Reading a nanobody interface on an ASCH domain protein

The surface this binder covers is a patchwork of helix, strand and loop that includes the target's C-terminal tail and mixes acidic side chains with hydrophobic ones. The target is an ASCH domain-containing protein from an unclassified Rhodanobacter, and the binder is a nanobody of 122 residues. All the structures and binding effects described here come from computation, not measurement.

Target sequence: MSTKSARIDYLAAALSAQFPARSVTRTFRMHTERPDSELEPGLFTVLGNGVADYPYEHSDYGPGLDAPAQTELGALRLIVTGQIKLAEGTEGAQVEAAEFDMLADLEAFANAAIGDDKLVTLRLLNARQSAQLDAPYGWIHTEWLLPLLEE

Starting nanobody: QVQLAESGGGLVQAGGSLRLSCAASGRTSGLYAMGWFRQAPGKERDFVAGIKLSDGSTYYADSVKGRFTITRDNYKNTLYLQMDSLKPEDTAVYYCKGYVLIDGGVRARLVWGQGTLVTVSS

Structure prediction before any mutation:
Amino acid sequence: MSTKSARIDYLAAALSAQFPARSVTRTFRMHTERPDSELEPGLFTVLGNGVADYPYEHSDYGPGLDAPAQTELGALRLIVTGQIKLAEGTEGAQVEAAEFDMLADLEAFANAAIGDDKLVTLRLLNARQSAQLDAPYGWIHTEWLLPLLEE
Amino acid sequence: QVQLAESGGGLVQAGGSLRLSCAASGRTSGLYAMGWFRQAPGKERDFVAGIKLSDGSTYYADSVKGRFTITRDNYKNTLYLQMDSLKPEDTAVYYCKGYVLIDGGVRARLVWGQGTLVTVSS
Repeated sequence: MSTKSARIDYLAAALSAQFPARSVTRTFRMHTERPDSELEPGLFTVLGNGVADYPYEHSDYGPGLDAPAQTELGALRLIVTGQIKLAEGTEGAQVEAAEFDMLADLEAFANAAIGDDKLVTLRLLNARQSAQLDAPYGWIHTEWLLPLLEE
Repeated sequence: QVQLAESGGGLVQAGGSLRLSCAASGRTSGLYAMGWFRQAPGKERDFVAGIKLSDGSTYYADSVKGRFTITRDNYKNTLYLQMDSLKPEDTAVYYCKGYVLIDGGVRARLVWGQGTLVTVSS
């Protein structure tokens, strides 16, 4: 298993440990392919989304002499989706509130990451939500950067 | 380079208070998060409290919530830990830790201070 995949697995496990009432998975499926037991408490899916481009610029050690191999690894880009199903007849604003609750959990996760060297650099880049189009189903789509922490 | 220097440790009676300081110096422009850790003799280093410098959000270990307060002086690049209602279990060497974004923010480096001893007598 690659080092990048292991970092994503670690994040998913930490997220699951912090929010045991919710479901966490590494494989995205459409809500029609998910059991209600996963959707009703809110389901997070953690996905790789490539790497950030490395700036190729000066090093503190001079041109080309001490460029470590790790300077080319860059930061992981990640997606964390949330999916939720509320009771039939739930209004779109109630779905929207539940989506914000999932986002607040992800923000709390990122704050708690201050105590974990493997996750401390996690940074939210943006978040989008369903715009009430699928009530009683809700979803969020969040994009993250996870810089590599040098020892 | 960033350097961290702790001060304010000492001997205090149980129930007392103490305020630790951590001064950050050097190339602090990339400093993005700071925190306090502590290590009691024969134990691993434990997280105490942390702060993100971008938005001021804070996080505390359960063992210190409500007793310790982390704050930052934006003008002096100094991190503080106010420790109230101290217990003998809080006896440890306290370390300041910093996280510095480098290479345009795609990598990060950690920095430790030297530590300051806090002893809480019963």

Residues are numbered sequentially along each chain, not by an antibody scheme. Each variant is built on, and compared with, the best design so far, called the current lead.

If the binder is given the mutation leucine 110 to arginine, in its CDR3 loop, it is predicted to bind better than the starting design. The leucine only grazes the target's Asp117, Leu149 and Glu150. Arginine engages them all, forming a salt bridge with Asp117, packing on Leu149 and hydrogen bonding to the backbone of Glu150. A long side chain with a positive tip seems well suited to this partly greasy, partly acidic spot. The binder's Ala108 also comes to rest on Leu149, and this variant becomes the current lead.

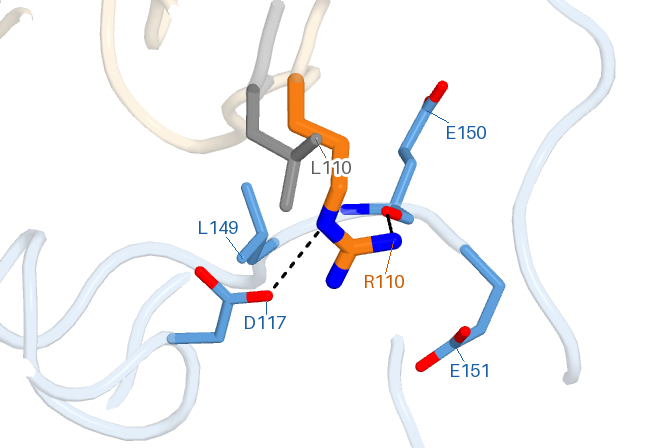
Leucine 110 to arginine near target Asp117, Leu149 and Glu150, with the old side chain gray, the new one orange and target residues blue. Here and below, any dashes link polar atoms that lie close in one sampled model; the discussion ignores those that don't recur across predictions.

With lysine 52 to leucine, in CDR2, the binder is predicted to perform far worse than the current lead. The lysine lies against the target's Ile114 while hydrogen bonding to the backbone of its Ala110. Leucine keeps the packing but has no polar group to make that bond, which probably explains the loss.

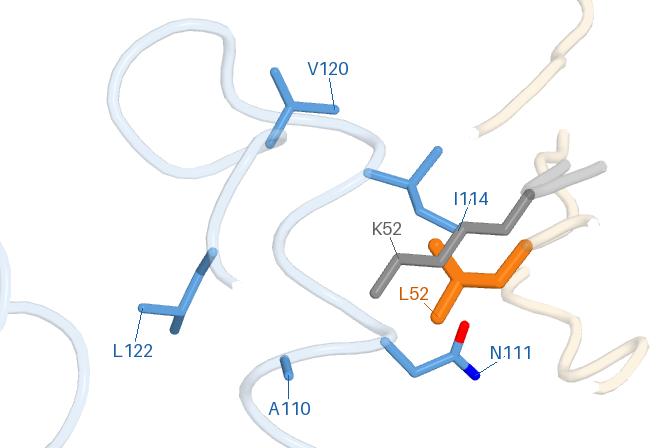
Lysine 52 to leucine near target Ala110, Asn111 and Ile114.

The variant combining tyrosine 99 to phenylalanine with glycine 104 to lysine, both in CDR3, shows reduced binding in the model. Phenylalanine still packs on the target's Val120 and Leu149, but without a hydroxyl it loses the hydrogen bond to Asp117. Position 104 hardly meets the target as either residue. Elsewhere, the binder's Ile102 and Arg110 gain packing, while its Ala108 slips off Leu149. The missing hydroxyl is a plausible cause, though the two mutations cannot be separated.

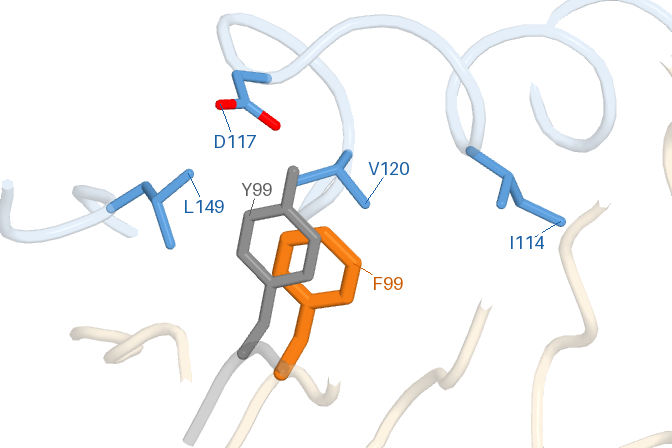
Tyrosine 99 to phenylalanine near target Asp117, Val120 and Leu149.

What arginine 107 to serine produces, in CDR3, is weaker predicted binding. The arginine stretches across the target's Pro68 and Leu148 and forms a salt bridge with Glu150. Serine is short and uncharged, so it gives up both kinds of contact and merely brushes the tail.

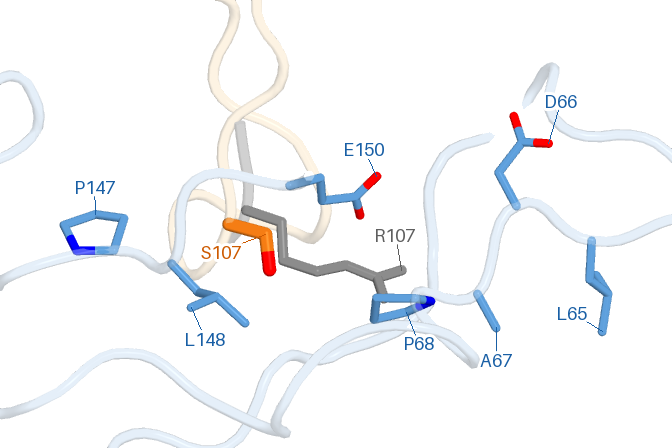
Arginine 107 to serine near target Pro68, Leu148 and Glu150.

A binder carrying serine 57 to tyrosine, in CDR2, is expected to underperform the current lead. The serine makes only glancing contact with the target's Asn111 and Ile114. Tyrosine packs on Asn111, and the binder's Ala33 gains contact with Ile114. These additions do not explain the decline, a reminder that more contact need not mean a better fit.

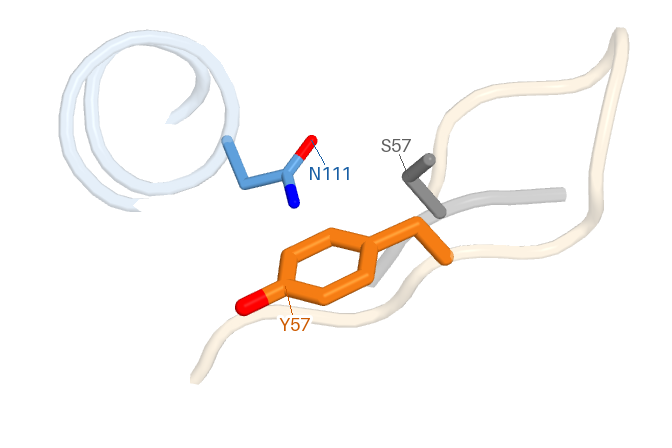
Serine 57 to tyrosine beside target Asn111.

In terms of predicted binding, arginine 107 to tyrosine is a step backward. The ring preserves the packing on the target's Pro68 and Leu148, adds Gly74, and hydrogen bonds to the backbone of Glu72. What it shares with serine at this position is the loss of the salt bridge to Glu150, suggesting that bulk cannot replace the positive charge.

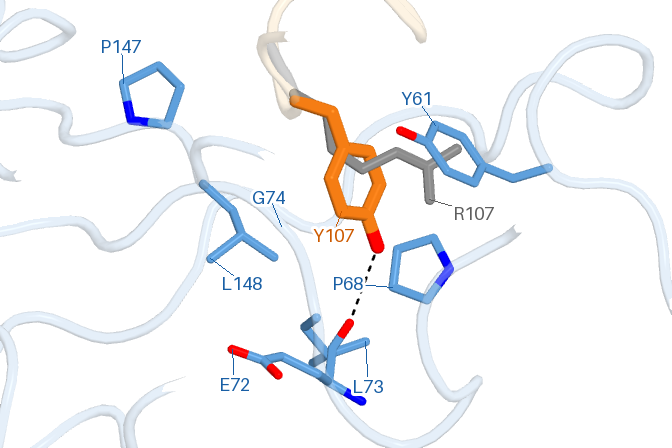
Arginine 107 to tyrosine near target Pro68, Glu72, Gly74 and Leu148.

Given alanine 108 to proline, in CDR3, the binder is predicted to bind far worse. The alanine packs on the target's Leu149 and pairs backbone to backbone with Leu148 and Glu150, much as neighbouring strands do in a sheet. The proline variant has no reliable bound structure to inspect. Proline lacks an amide hydrogen and restricts the backbone, so it probably disrupts this pairing.

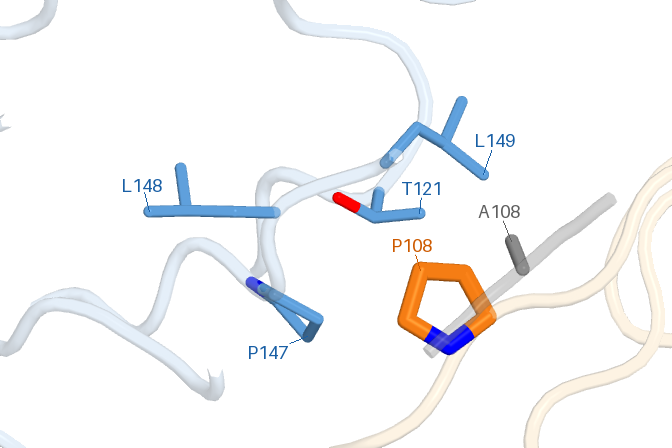
Alanine 108 to proline near target Pro147, Leu148 and Leu149.

The form with tyrosine 32 to methionine in CDR1 and aspartate 103 to glycine in CDR3 is predicted to perform better than the current lead. Methionine keeps the tyrosine's packing on the target's Thr121 but drops its hydrogen bond to the Leu122 backbone. At position 103, packing on the target's Tyr61 gives way to a hydrogen bond from the glycine backbone to Asp60. Removing a negative charge near an acidic surface may help, but neither mutation is tested alone. Both are carried forward in the new lead.

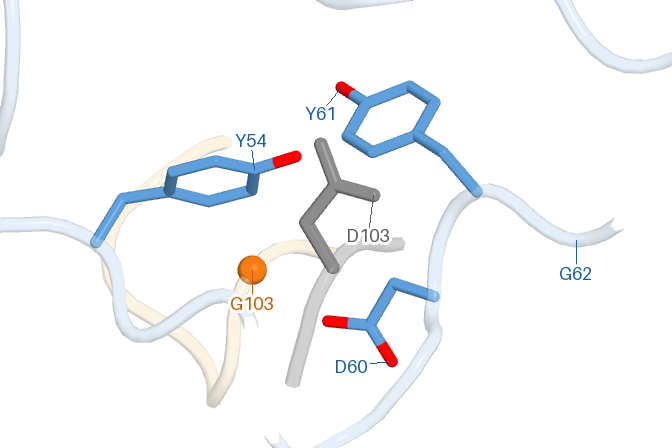
Aspartate 103 to glycine near target Asp60 and Tyr61.

The variant pairing tyrosine 59 to arginine in CDR2 with valine 106 to asparagine in CDR3 shows essentially unchanged binding in the model. Arginine retains the packing on the target's Ala112 and Ile114, trading contact with Asn111 for a hydrogen bond to the Ala112 backbone. Asparagine leaves the target's Tyr54 but keeps the main-chain bond to Leu148, packs on Ala75, and bonds to the backbones of Asp53 and Ala75. The binder's Arg109 also reaches the backbone of target Asp60. Gains and losses may cancel, and neither mutation is kept.

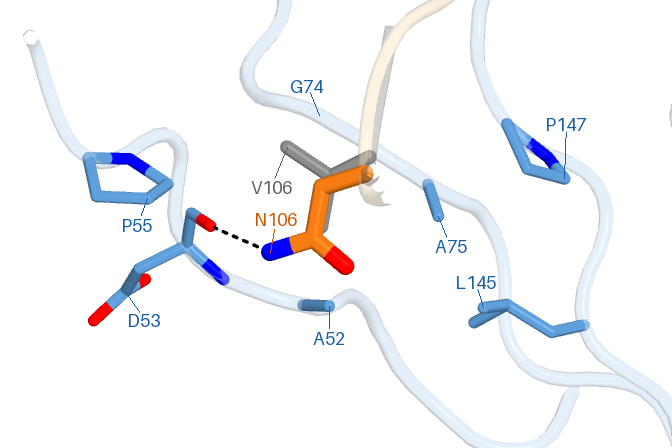
Valine 106 to asparagine near target Asp53, Ala75 and Leu145.

What serine 57 to alanine produces is practically unaltered predicted binding. In the current lead the serine hydrogen bonds to the target's Asn111, whereas alanine only skims Asn111 and Ile114. That bond appears dispensable. Considering the tyrosine result too, small size may matter more here than polarity. The serine stays.

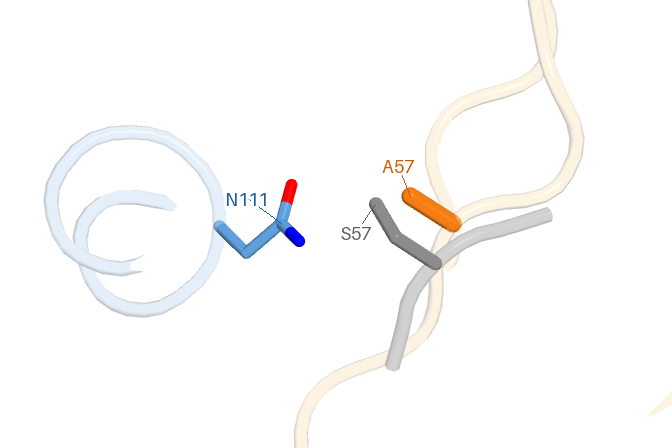
Serine 57 to alanine beside target Asn111.

A binder carrying alanine 108 to lysine is expected to fall far short of the current lead. As with proline, the model finds no convincing way to dock it. Lysine can still make backbone hydrogen bonds, so the likelier problem is fitting a long, charged side chain where a methyl group sits against the target's Leu149. Both substitutions could spoil the same close pairing with the tail.

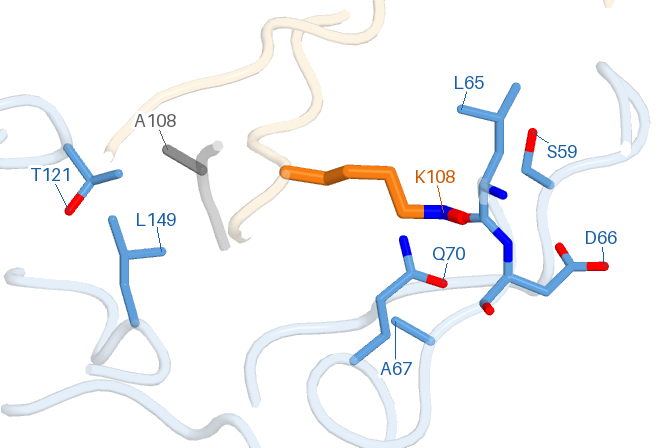
Alanine 108 to lysine near target Gln70, Thr121 and Leu149.

For predicted binding, leucine 101 to phenylalanine, in CDR3, is a step down. The leucine is only just in reach of the target's Pro147, while the larger ring packs on both Pro147 and Arg123. As with tyrosine at position 57, the new contacts offer no explanation for the poorer result.

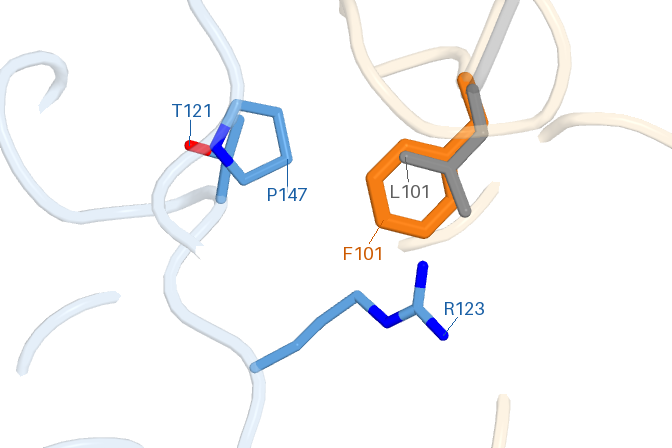
Leucine 101 to phenylalanine near target Arg123 and Pro147.

If the binder receives leucine 101 to isoleucine together with arginine 110 to aspartate, it is expected to bind far worse. No dependable complex emerges, so the new contacts are unknown. The leucine has little contact to lose, whereas aspartate would replace the salt bridge to the target's Asp117 with a negative charge close to both Asp117 and Glu150. Repulsion is the natural suspect, although the isoleucine may contribute.

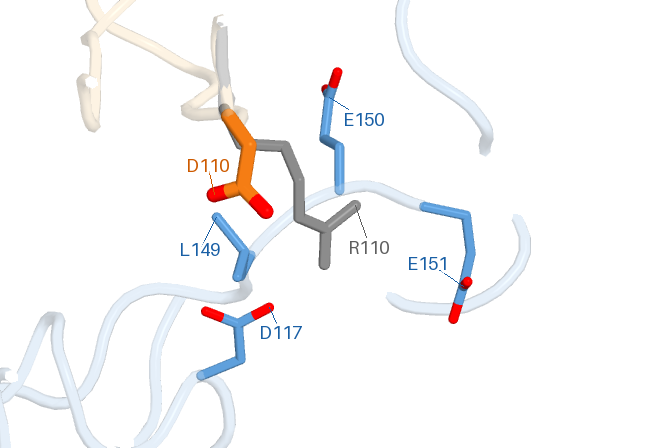
Arginine 110 to aspartate, laid onto the earlier design's pose, near target Asp117, Leu149 and Glu150.

The form with lysine 97 to histidine and arginine 110 to lysine, both in CDR3, is predicted to perform far worse than the current lead. Histidine, shorter and mostly neutral, loses the salt bridge from position 97 to the target's Asp117 and finds no stable partner. The binder's new Lys110 still pairs with Asp117 and packs on Leu149, but misses the Glu150 backbone. Despite some added packing elsewhere, the binder's Phe47 leaves Ile114 and its Val106 loses the backbone bond to Leu148. Either mutation could be responsible for this wider shift.

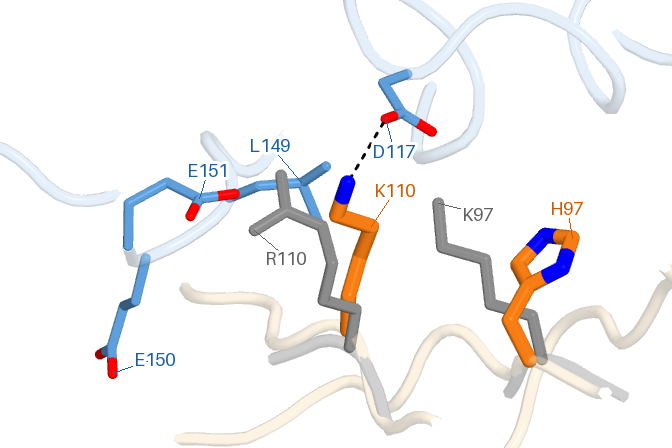
Arginine 110 to lysine and lysine 97 to histidine, with target Asp117, Leu149 and Glu150.

The lysine 52 to isoleucine variant shows sharply reduced binding in the model. Isoleucine cannot bond to the backbone of the target's Ala110 and scarcely reaches Ile114, and the binder's Ser57 loses its bond to Asn111. Since leucine keeps the packing and also fares much worse, the lysine's polar tip is probably what both lack.

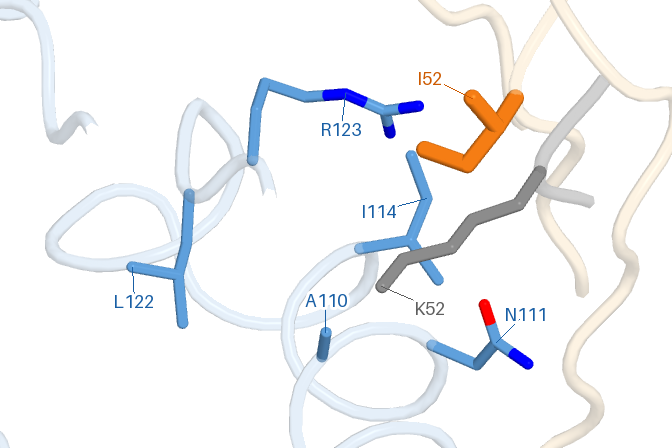
Lysine 52 to isoleucine near target Ala110, Ile114 and Arg123.

What lysine 52 to leucine and arginine 110 to leucine produce together is much weaker predicted binding. The binder's Leu52 packs on the target's Asn111 and Ile114, and its Leu110 on Leu149 and Glu151. Gone are the salt bridge from position 110 to Asp117 and the bonds to the target backbone at Ala110 and Glu150. Contacts also shift elsewhere, with no apparent rescue. This fits the earlier single-mutation comparisons, which favor the positive residue over leucine at each position.

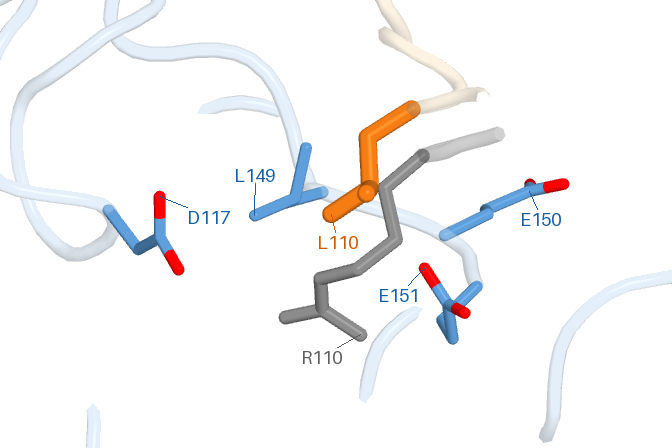
Arginine 110 to leucine near target Asp117, Leu149, Glu150 and Glu151.

A binder carrying tyrosine 59 to phenylalanine is expected to roughly match the current lead. The ring still lies on the target's Ala112 and Ile114, though no longer on Asn111, and the binder's Arg107 picks up contact with target Tyr56. The hydroxyl seems to add little, consistent with a position that mainly supplies packing. The tyrosine is retained.

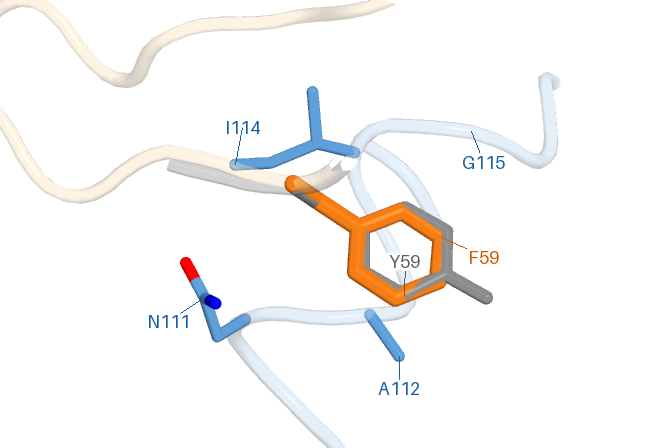
Tyrosine 59 to phenylalanine near target Asn111, Ala112 and Ile114.

In terms of predicted binding, valine 106 to tyrosine is an improvement over the current lead. Valine packs only on the target's Tyr54, while the ring spreads over Ala52, Asp53, Tyr54, Ala75 and Leu145. The backbone bond to Leu148 persists, joined by one to Ala75. The tyrosine appears to fill a largely hydrophobic patch that valine leaves open, and it is carried forward.

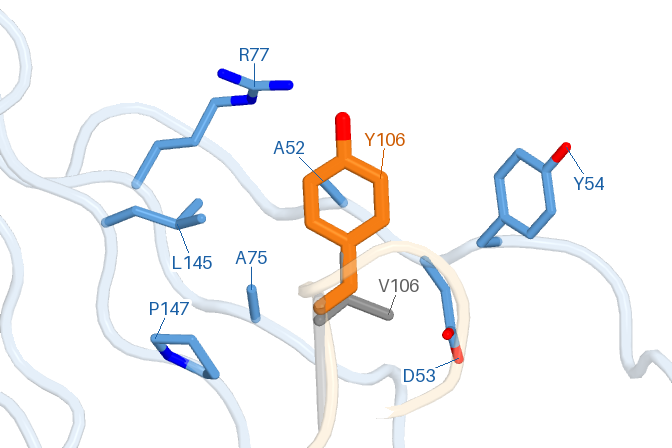
Valine 106 to tyrosine near target Ala52, Asp53, Tyr54, Ala75 and Leu145.

That variant is the best design overall, carrying Met32, Gly103, Tyr106 and Arg110. It is predicted to bind far better than the starting nanobody, although the modelled interface is only moderately confident.

Final nanobody: QVQLAESGGGLVQAGGSLRLSCAASGRTSGLMAMGWFRQAPGKERDFVAGIKLSDGSTYYADSVKGRFTITRDNYKNTLYLQMDSLKPEDTAVYYCKGYVLIGGGYRARRVWGQGTLVTVSS

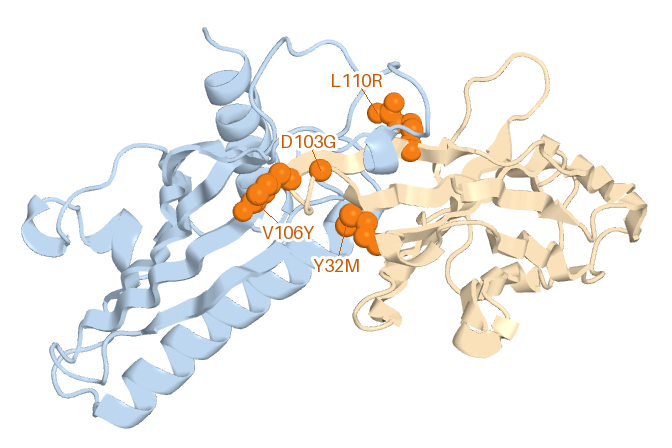
The whole final complex, with the target pale blue, the binder pale orange and side chains that differ from the start as orange spheres.

The predictions favor a binder whose CDR3 pairs its backbone with the target's tail, with a small alanine at position 108 and an aromatic tyrosine at 106. They favor positive side chains facing the acidic residues: the binder's Arg107 and Arg109 toward target Glu150, and its Arg110 and Lys97 toward Asp117, supported by Tyr99. The evidence is direct for positions 107 and 110, comes from paired mutations for 97 and 99, and rests on contacts alone for 109. Along the target helix bearing Ile114, they favor lysine at binder position 52 to reach the backbone, a small residue at 57, and packing from framework Phe47 and either tyrosine or phenylalanine at 59. Met32 and Gly103 in the binder are supported only as a pair.

The predictions argue against proline or lysine at binder position 108, purely hydrophobic residues at 52 or 110, loss of charge at 107, large rings at 57 or 101, and probably any negative charge aimed at the target's Asp117.